Mutations in a minibinder against a bacterial Spx/MgsR family protein

The starting design is a helical minibinder of 66 residues, modelled against the helices and loops of a bacterial Spx/MgsR family RNA polymerase-binding regulatory protein. All structures and binding outcomes here are computed, not measured.

Target sequence: MALTVYGIPTCGTCKKACQWLDSHGIAYSFVNTKLNPPNRETIADWVNTLGAKPMRNTSGQSYRALGDEKKTWTDDQWIDAFAADAMLLKRPLWVKDSQAVLVGFRASDDELKVALG

Starting design: PSPALIRAIRRFLYEVGNDEAQDMSDAAVAAWMYELATGPGMEEMLEDFTAEQRRMFFEVRRELLN

Modelled complex:
Amino acid sequence: MALTVYGIPTCGTCKKACQWLDSHGIAYSFVNTKLNPPNRETIADWVNTLGAKPMRNTSGQSYRALGDEKKTWTDDQWIDAFAADAMLLKRPLWVKDSQAVLVGFRASDDELKVALG
Amino acid sequence: PSPALIRAIRRFLYEVGNDEAQDMSDAAVAAWMYELATGPGMEEMLEDFTAEQRRMFFEVRRELLN
Repeated sequence: MALTVYGIPTCGTCKKACQWLDSHGIAYSFVNTKLNPPNRETIADWVNTLGAKPMRNTSGQSYRALGDEKKTWTDDQWIDAFAADAMLLKRPLWVKDSQAVLVGFRASDDELKVALG
Repeated sequence: PSPALIRAIRRFLYEVGNDEAQDMSDAAVAAWMYELATGPGMEEMLEDFTAEQRRMFFEVRRELLN
């Protein structure tokens, strides 16, 4: 299993996710999306798998700054926006064997264990 | 806002995955929390929260608006 976690290392949800992985002995790679933003092709693959809605960082300053125009955006417009500003991405984002499987980190293990299968 | 309230705001922001608050002054972080607590988009943001995150949000919001 090749597991990659995309996020920001100082983010509380990302820290908790990494601590959970460490405590379960699960190997993973971590990609800092602020320093190494994903390219448009990668983001498009994620949106096609997960949908744009679960990927939106709705409590973030970048998201709140977009204004009302985002209410009518298509998935293609969201892909462009995510590619232009990785701070719009909700984190952590979990990629297993090159496929996006989950966004966020929940205290419950059940959803995460199923996704990591 | 009191130092205790500022600490509660920063803890809440950390628990919801905010990574911008660490670079903000206390005044800026309080202003941002006020915007989250009273501005448009609160309902959409809350849909993304866990029950625990919502509980923390409303505890901080209550103290901030009092």

In the binder's first helix, Tyr14 rests on target Gly12 and Lys15, and Glu15 forms a salt bridge with target Lys16. In the second, Asp19 pairs with target Arg91, while Glu20 meets target Gln61 and Met87. Trp32, in the third, covers target Gly60, Gln61 and Arg64. From the fourth, Glu44 lies against target Thr58 and Tyr63, and Met45 against target Ser59. This design is the first lead. All mutations are in the binder, and each candidate is built from, and compared with, the current lead.

1. Gly41→Asp changes a fourth-helix residue that only grazes target Arg64. The candidate comes out far ahead in the prediction and becomes the current lead. Asp41 lies against target Tyr63 and forms a salt bridge with target Lys70. Binder Glu35 now pairs with target Arg64, which loses its hydrogen bond to the backbone of binder Pro40, and binder Thr50 reaches target Arg106. The likely benefit is a carboxylate beside a basic patch, where glycine offers no side chain.

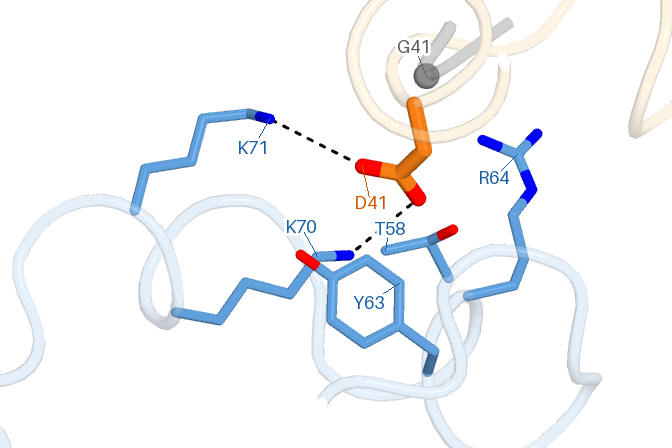
Gly41→Asp, with the old residue in gray, the new in orange, and target Thr58, Tyr63, Arg64, Lys70 and Lys71 in blue. The close-ups each come from a single predicted structure, whose polar contacts are dashed; the text counts only contacts that most of the models share.

2. Glu20→Asp shortens a second-helix side chain that touches target Gln61 and hydrogen-bonds to its backbone. Predicted binding is weaker, so Glu20 stays. Aspartate keeps both interactions, although binder Tyr14 loses contact with target Lys15. The shorter reach may shift the binder, but the local contacts do not explain the result.

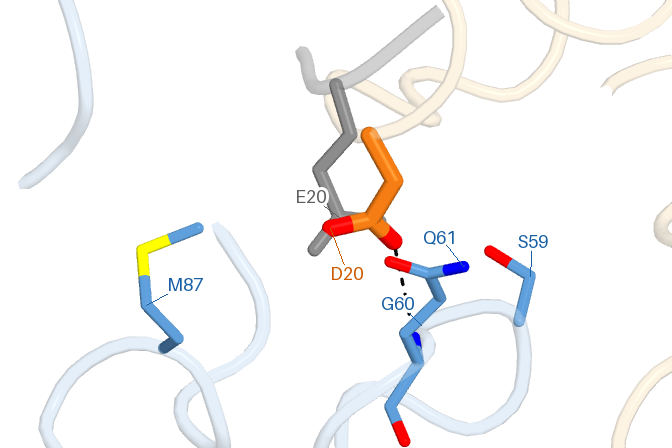
Glu20→Asp beside target Ser59, Gly60, Gln61 and Met87.

3. Pro40→Glu/Asp41→Phe/Asp48→Pro alters the fourth helix and the loop before it. Pro40 rests on target Arg64, Asp41 engages target Tyr63 and Lys70, and the Asp48 backbone hydrogen-bonds to target Arg106. The set is expected to hurt binding greatly and is dropped. No reliable bound arrangement emerges. Removing the Asp41 charge and putting proline in a helix are both plausible causes, but neither is isolated.

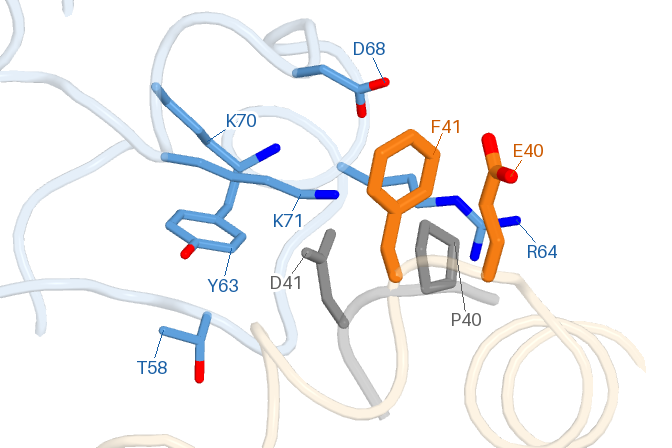
Asp41→Phe and Pro40→Glu near target Tyr63, Arg64, Asp68, Lys70 and Lys71.

4. Ile9→Met/Asn18→Gln changes a first-helix residue with no lasting target contact and a loop residue that brushes target Ser59. The pair is predicted to boost binding, and both mutations are carried forward. Gln18 hydrogen-bonds to target Asn57 and Ser59, while Met9 stays off the interface. New hydrogen bonds also join the binder's Gly17 backbone to target Arg91, and binder Gln22 and Trp32 to the target backbone at Thr10 and Ser59, respectively. Binder Tyr14 and Asp19 leave target Lys15 and Ile8, and binder Glu20 loses its hydrogen bond to target Gln61. Glutamine's extra methylene probably brings its amide within reach of polar partners, though Met9 may contribute.

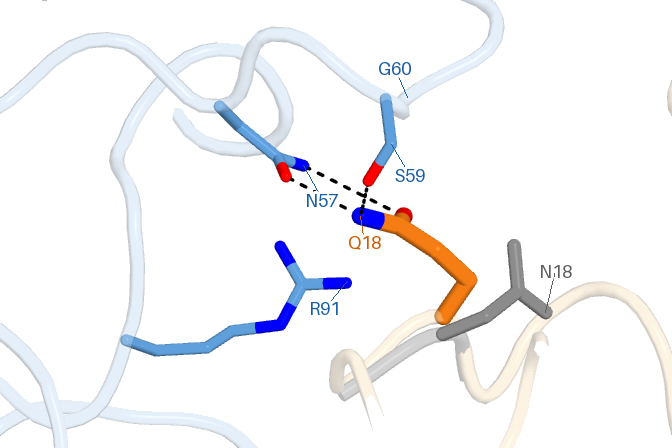
Asn18→Gln with target Asn57, Ser59, Gly60 and Arg91.

5. Gln22→Met/Met45→Arg/Asp48→Arg replaces, in order, a hydrogen-bond partner of the target Thr10 backbone, a side chain lying on target Thr58 and Ser59, and an acid now paired with target Lys90. Predicted binding is much weaker, and the current lead stands. The candidate cannot be placed on the target with confidence. The arginines may be repelled by this basic surface, and methionine cannot replace the glutamine amide.

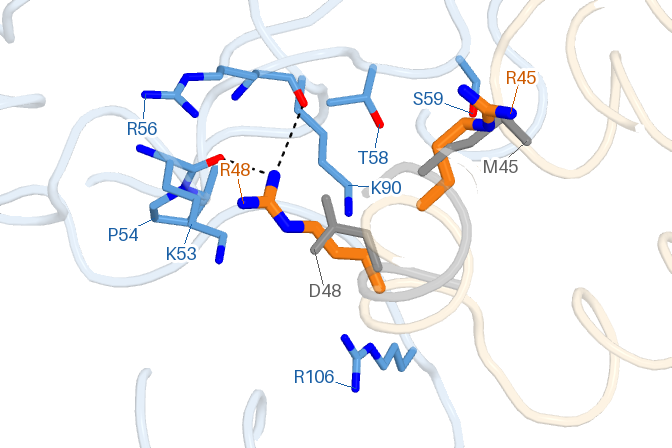
Asp48→Arg and Met45→Arg near target Lys53, Arg56, Thr58, Ser59, Lys90 and Arg106.

6. In Trp32→Ser/Gly39→Trp/Phe49→Tyr, the outgoing tryptophan covers target Gly60 and Gln61 and hydrogen-bonds to the target Ser59 backbone. In the binder's loops, Gly39 skims target Arg64, and Phe49 skims target Ser59 and Arg106. The candidate comes out far behind in the prediction and is set aside. Its bound position is uncertain. Serine probably leaves a gap where the indole ring lay, and added bulk at position 39 could also interfere.

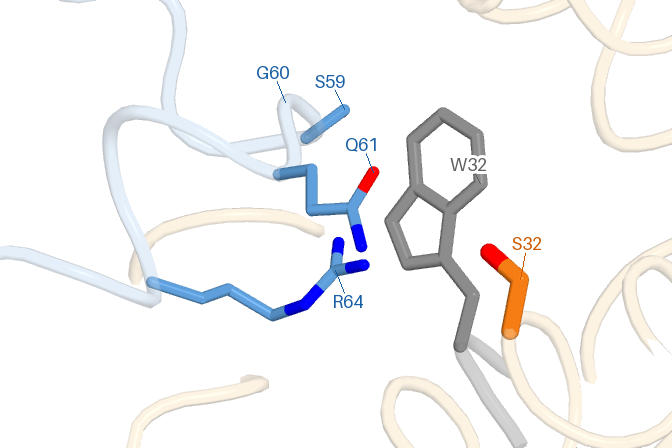
Trp32→Ser with target Ser59, Gly60, Gln61 and Arg64.

7. Glu15→Ser/Gln18→Tyr/Phe49→Tyr changes the acid paired with target Lys16, the amide bonded to target Asn57 and Ser59, and the ring near target Ser59 and Arg106. The combination is predicted to diminish binding sharply and is not kept. Without a dependable model of the complex, loss of the salt bridge and the amide's hydrogen bonds is only a likely explanation.

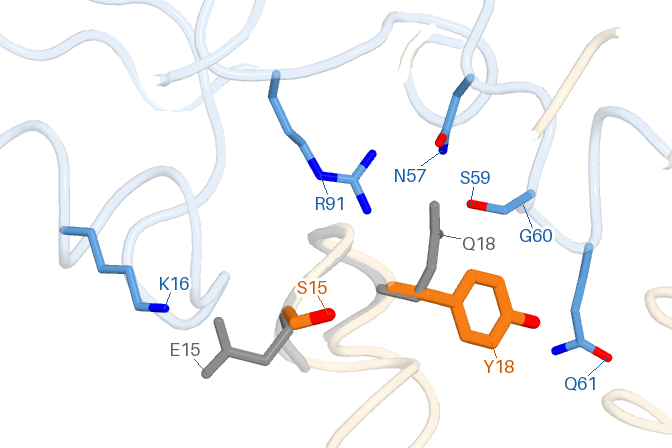
Gln18→Tyr and Glu15→Ser, overlaid on the earlier design's pose, with target Lys16, Asn57, Ser59 and Arg91.

8. Val29→Leu/Arg61→Lys makes conservative changes in the third and fifth helices, at residues with no persistent target contact. The pair comes out behind in the prediction, leaving the current lead in place. Neither new side chain engages the target. Target Gln61 gains a hydrogen bond from binder Glu20 but loses contact with binder Met24, suggesting an indirect effect.

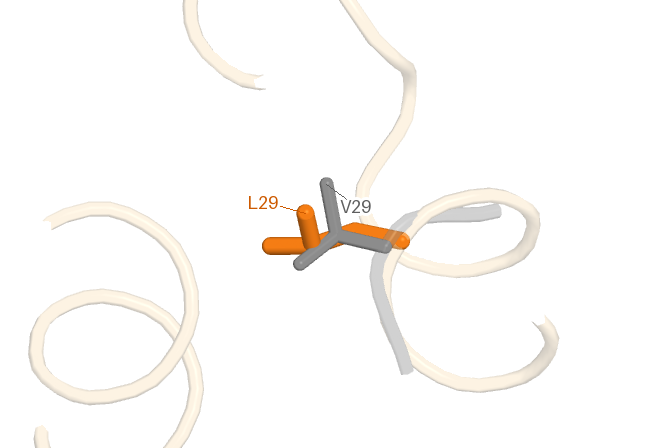
Val29→Leu, with no target residue close enough to draw.

9. Val29→Leu alone enlarges the same third-helix residue, away from the interface. It is expected to hurt binding, so valine stays. Leu29 makes no stable target contact, yet binder Gln22 loses its bond to target Thr10, and binder Met24 again leaves target Gln61. Leucine is thus unfavorable even without Arg61→Lys, perhaps because it disturbs the binder's own packing.

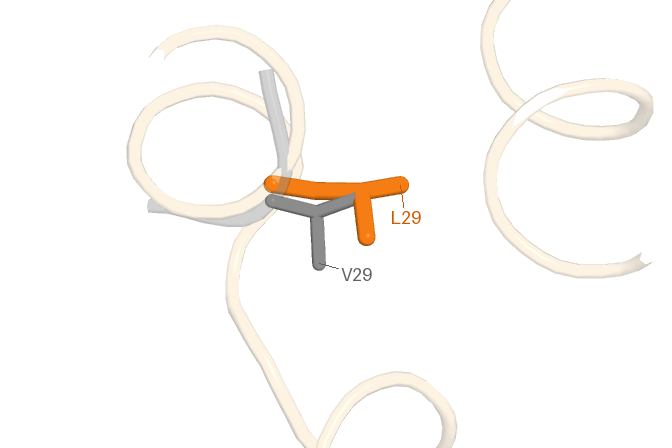
Val29→Leu as a single mutation, with no target residue in drawing range.

10. Leu36→Thr replaces a third-helix side chain seated against target Ser59 and Arg64. Predicted binding is far weaker, and Leu36 is retained. Threonine only brushes target Arg64. Binder Glu20 and Gln22 lose their contacts with target Met87 and Thr10, although binder Glu44 settles on target Tyr63. Leucine probably fills a space that the shorter, polar threonine cannot, and it also suits a helix better.

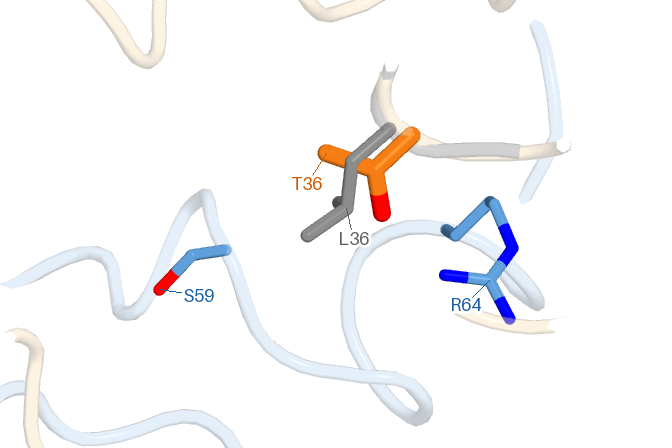
Leu36→Thr beside target Ser59 and Arg64.

11. Tyr14→Ile/Glu35→Arg/Asp48→Asn affects a ring resting on target Gly12, a third-helix acid that touches target Arg64 and bonds to it through the backbone, and the partner of target Lys90. The candidate falls far behind in the prediction and is discarded. No convincing bound arrangement is found. Losing acids and placing arginine beside target Arg64 may spoil the charge match, although the tyrosine could matter too.

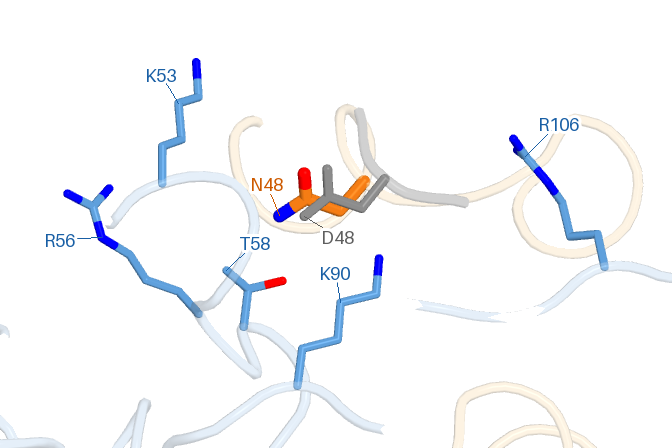
Asp48→Asn among target Lys53, Arg56, Thr58, Lys90 and Arg106.

12. Gln18→Tyr/Asp19→Val changes neighbors at the entry to the second helix. Gln18 bonds to target Asn57 and Ser59, while Asp19 lies on target Thr10 and Cys11 and pairs with target Arg91. The mutations are predicted to diminish binding greatly, and neither is kept. Tyr18 touches only target Gly60, and Val19 only target Cys11. Contacts shift elsewhere too, with binder Trp32 losing its bond to target Ser59 and meeting target Arg64. Nonpolar contact apparently cannot replace the lost polar interactions, though each mutation's share is unknown.

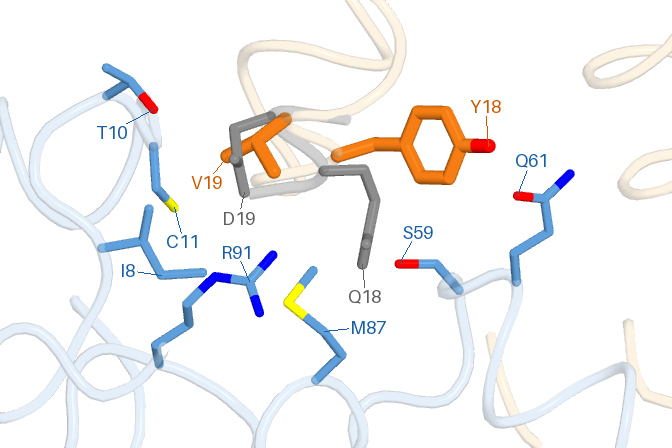
Asp19→Val and Gln18→Tyr with target Thr10, Cys11, Ser59, Gln61 and Arg91.

13. Tyr14→Gln/Gly17→Met replaces the ring on target Gly12 and a loop glycine whose backbone bonds to target Arg91. Much weaker binding is predicted, so the current lead remains. The complex is too uncertain to assign contacts. The loop may need glycine's small size or backbone freedom, or the lost ring may be responsible.

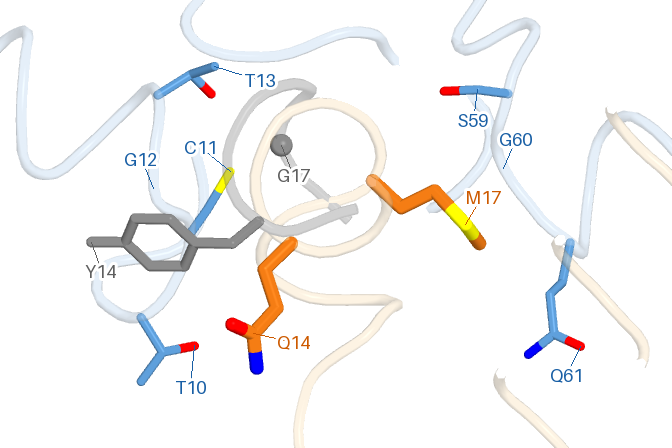
Gly17→Met and Tyr14→Gln, overlaid on the earlier design's pose, near target Thr10, Cys11, Gly12, Thr13 and Ser59.

14. Gln22→Tyr/Pro40→Asn exchanges the amide bonded to the target Thr10 backbone and a loop proline in light contact with target Arg64, Asp68 and Lys71. The pair is expected to hurt binding substantially and is dropped. Asn40 gains a backbone hydrogen bond to target Lys71, but Tyr22 finds no lasting partner, and binder Glu20 leaves target Met87. The new bond seemingly cannot offset the lost contacts or a looser loop.

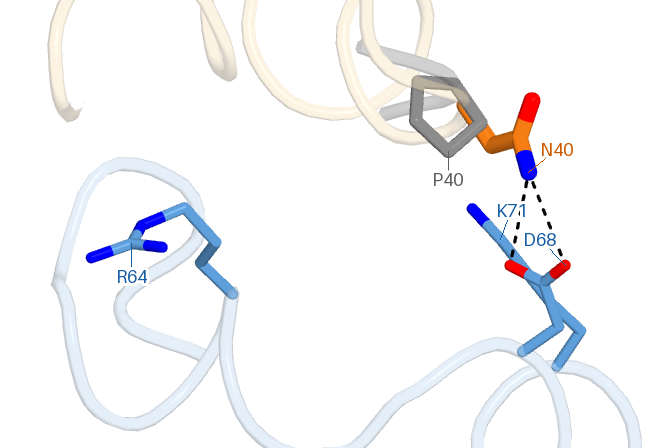
Pro40→Asn near target Arg64, Asp68 and Lys71.

15. Leu13→Phe/Tyr34→Arg/Asp48→Ser changes residues without stable target contacts in the first and third helices, along with the acid paired with target Lys90. Predicted binding is stronger, and this candidate becomes the current lead. Ser48 hydrogen-bonds to target Thr58 and, through its backbone, to target Lys90. Binder Phe49 settles on target Ser59, while binder Met24 leaves target Gln61. A small hydroxyl side chain may fit here better than an acid, but Phe13 and Arg34, though off the interface, could help indirectly.

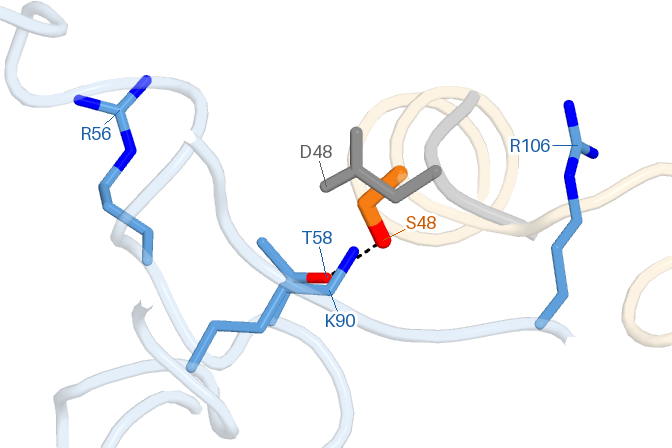
Asp48→Ser with target Arg56, Thr58, Lys90 and Arg106.

16. Glu20→Ile puts a branched hydrophobic residue where glutamate lies against target Met87. The candidate comes out far behind in the prediction, and Glu20 stays. Ile20 only grazes target Gln61, and binder Gln22 loses its bond to target Thr10, although the binder's Glu15 backbone gains one to target Thr13. Together with Glu20→Asp, this suggests that the position needs glutamate's reach, which neither charge nor hydrophobicity alone replaces.

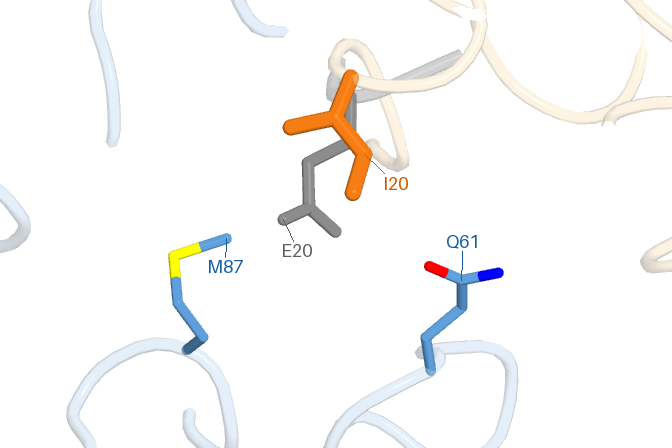
Glu20→Ile beside target Gln61 and Met87.

17. Gln18→His/Glu35→Tyr/Asp41→Met replaces the amide bonded to target Asn57 and Ser59, the acid paired with target Arg64, and the acid that lies on target Tyr63 and bridges to target Lys70 and Lys71. The set is predicted to diminish binding severely and is not adopted. No trustworthy placement results. Losing the acids that face the basic helices is a plausible cause, inseparable here from the histidine's effect.

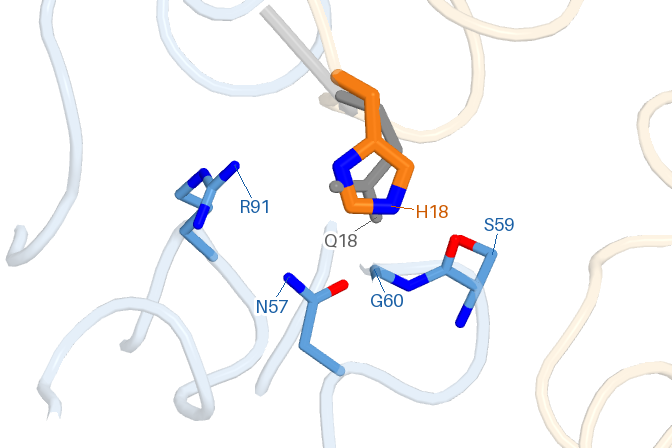
Gln18→His, overlaid on the earlier design's pose, with target Asn57, Ser59, Gly60 and Arg91.

The best design overall is candidate 15, which carries Ile9→Met/Leu13→Phe/Asn18→Gln/Tyr34→Arg/Gly41→Asp/Asp48→Ser. It comes out far ahead of the starting design in the prediction, with a confidently modelled interface.

Final design: PSPALIRAMRRFFYEVGQDEAQDMSDAAVAAWMRELATGPDMEEMLESFTAEQRRMFFEVRRELLN

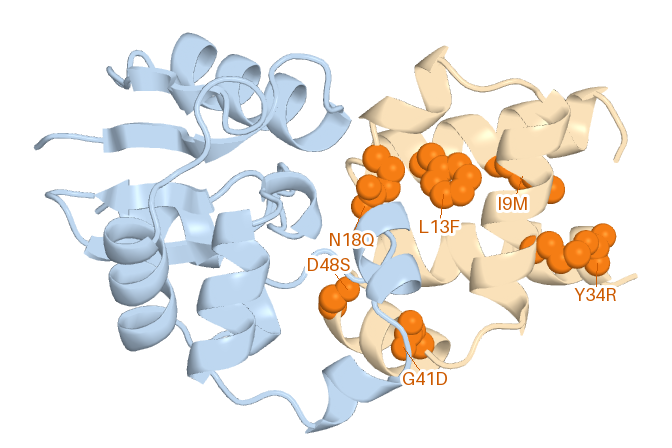
The final complex, with the target in pale blue, the binder in pale orange, and side chains that differ from the start as orange spheres.

The predictions favor acidic side chains facing this target's lysines and arginines. The clearest case is binder Asp41, beside target Tyr63, Lys70 and Lys71, the only gain traced to a single mutation. In the final model, binder Glu15, Asp19, Glu35, Glu44 and Glu47 also pair with target Lys16, Arg91, Arg64, Arg56 and Lys53, respectively. Position 48 does not need its charge and accommodates serine.

Around the target's Asn57–Gly60 loop, the favored design combines hydrogen bonds from binder Gln18 and Ser48 with bulky packing from binder Trp32, Leu36, Met45 and Phe49. It also keeps binder Gly17 by target Arg91, the long binder Glu20 on target Met87, and the binder's Gln22 amide at the target Thr10 backbone.

Single mutations argue against shorter side chains at binder positions 20 and 36, and against leucine at 29. With less certainty, because the mutations come in groups, the predictions also disfavor arginines facing the basic surface, nonpolar replacements for Asp19 or Asp41, rings in place of Gln18 or Gln22, and loss of the Tyr14 or Trp32 ring.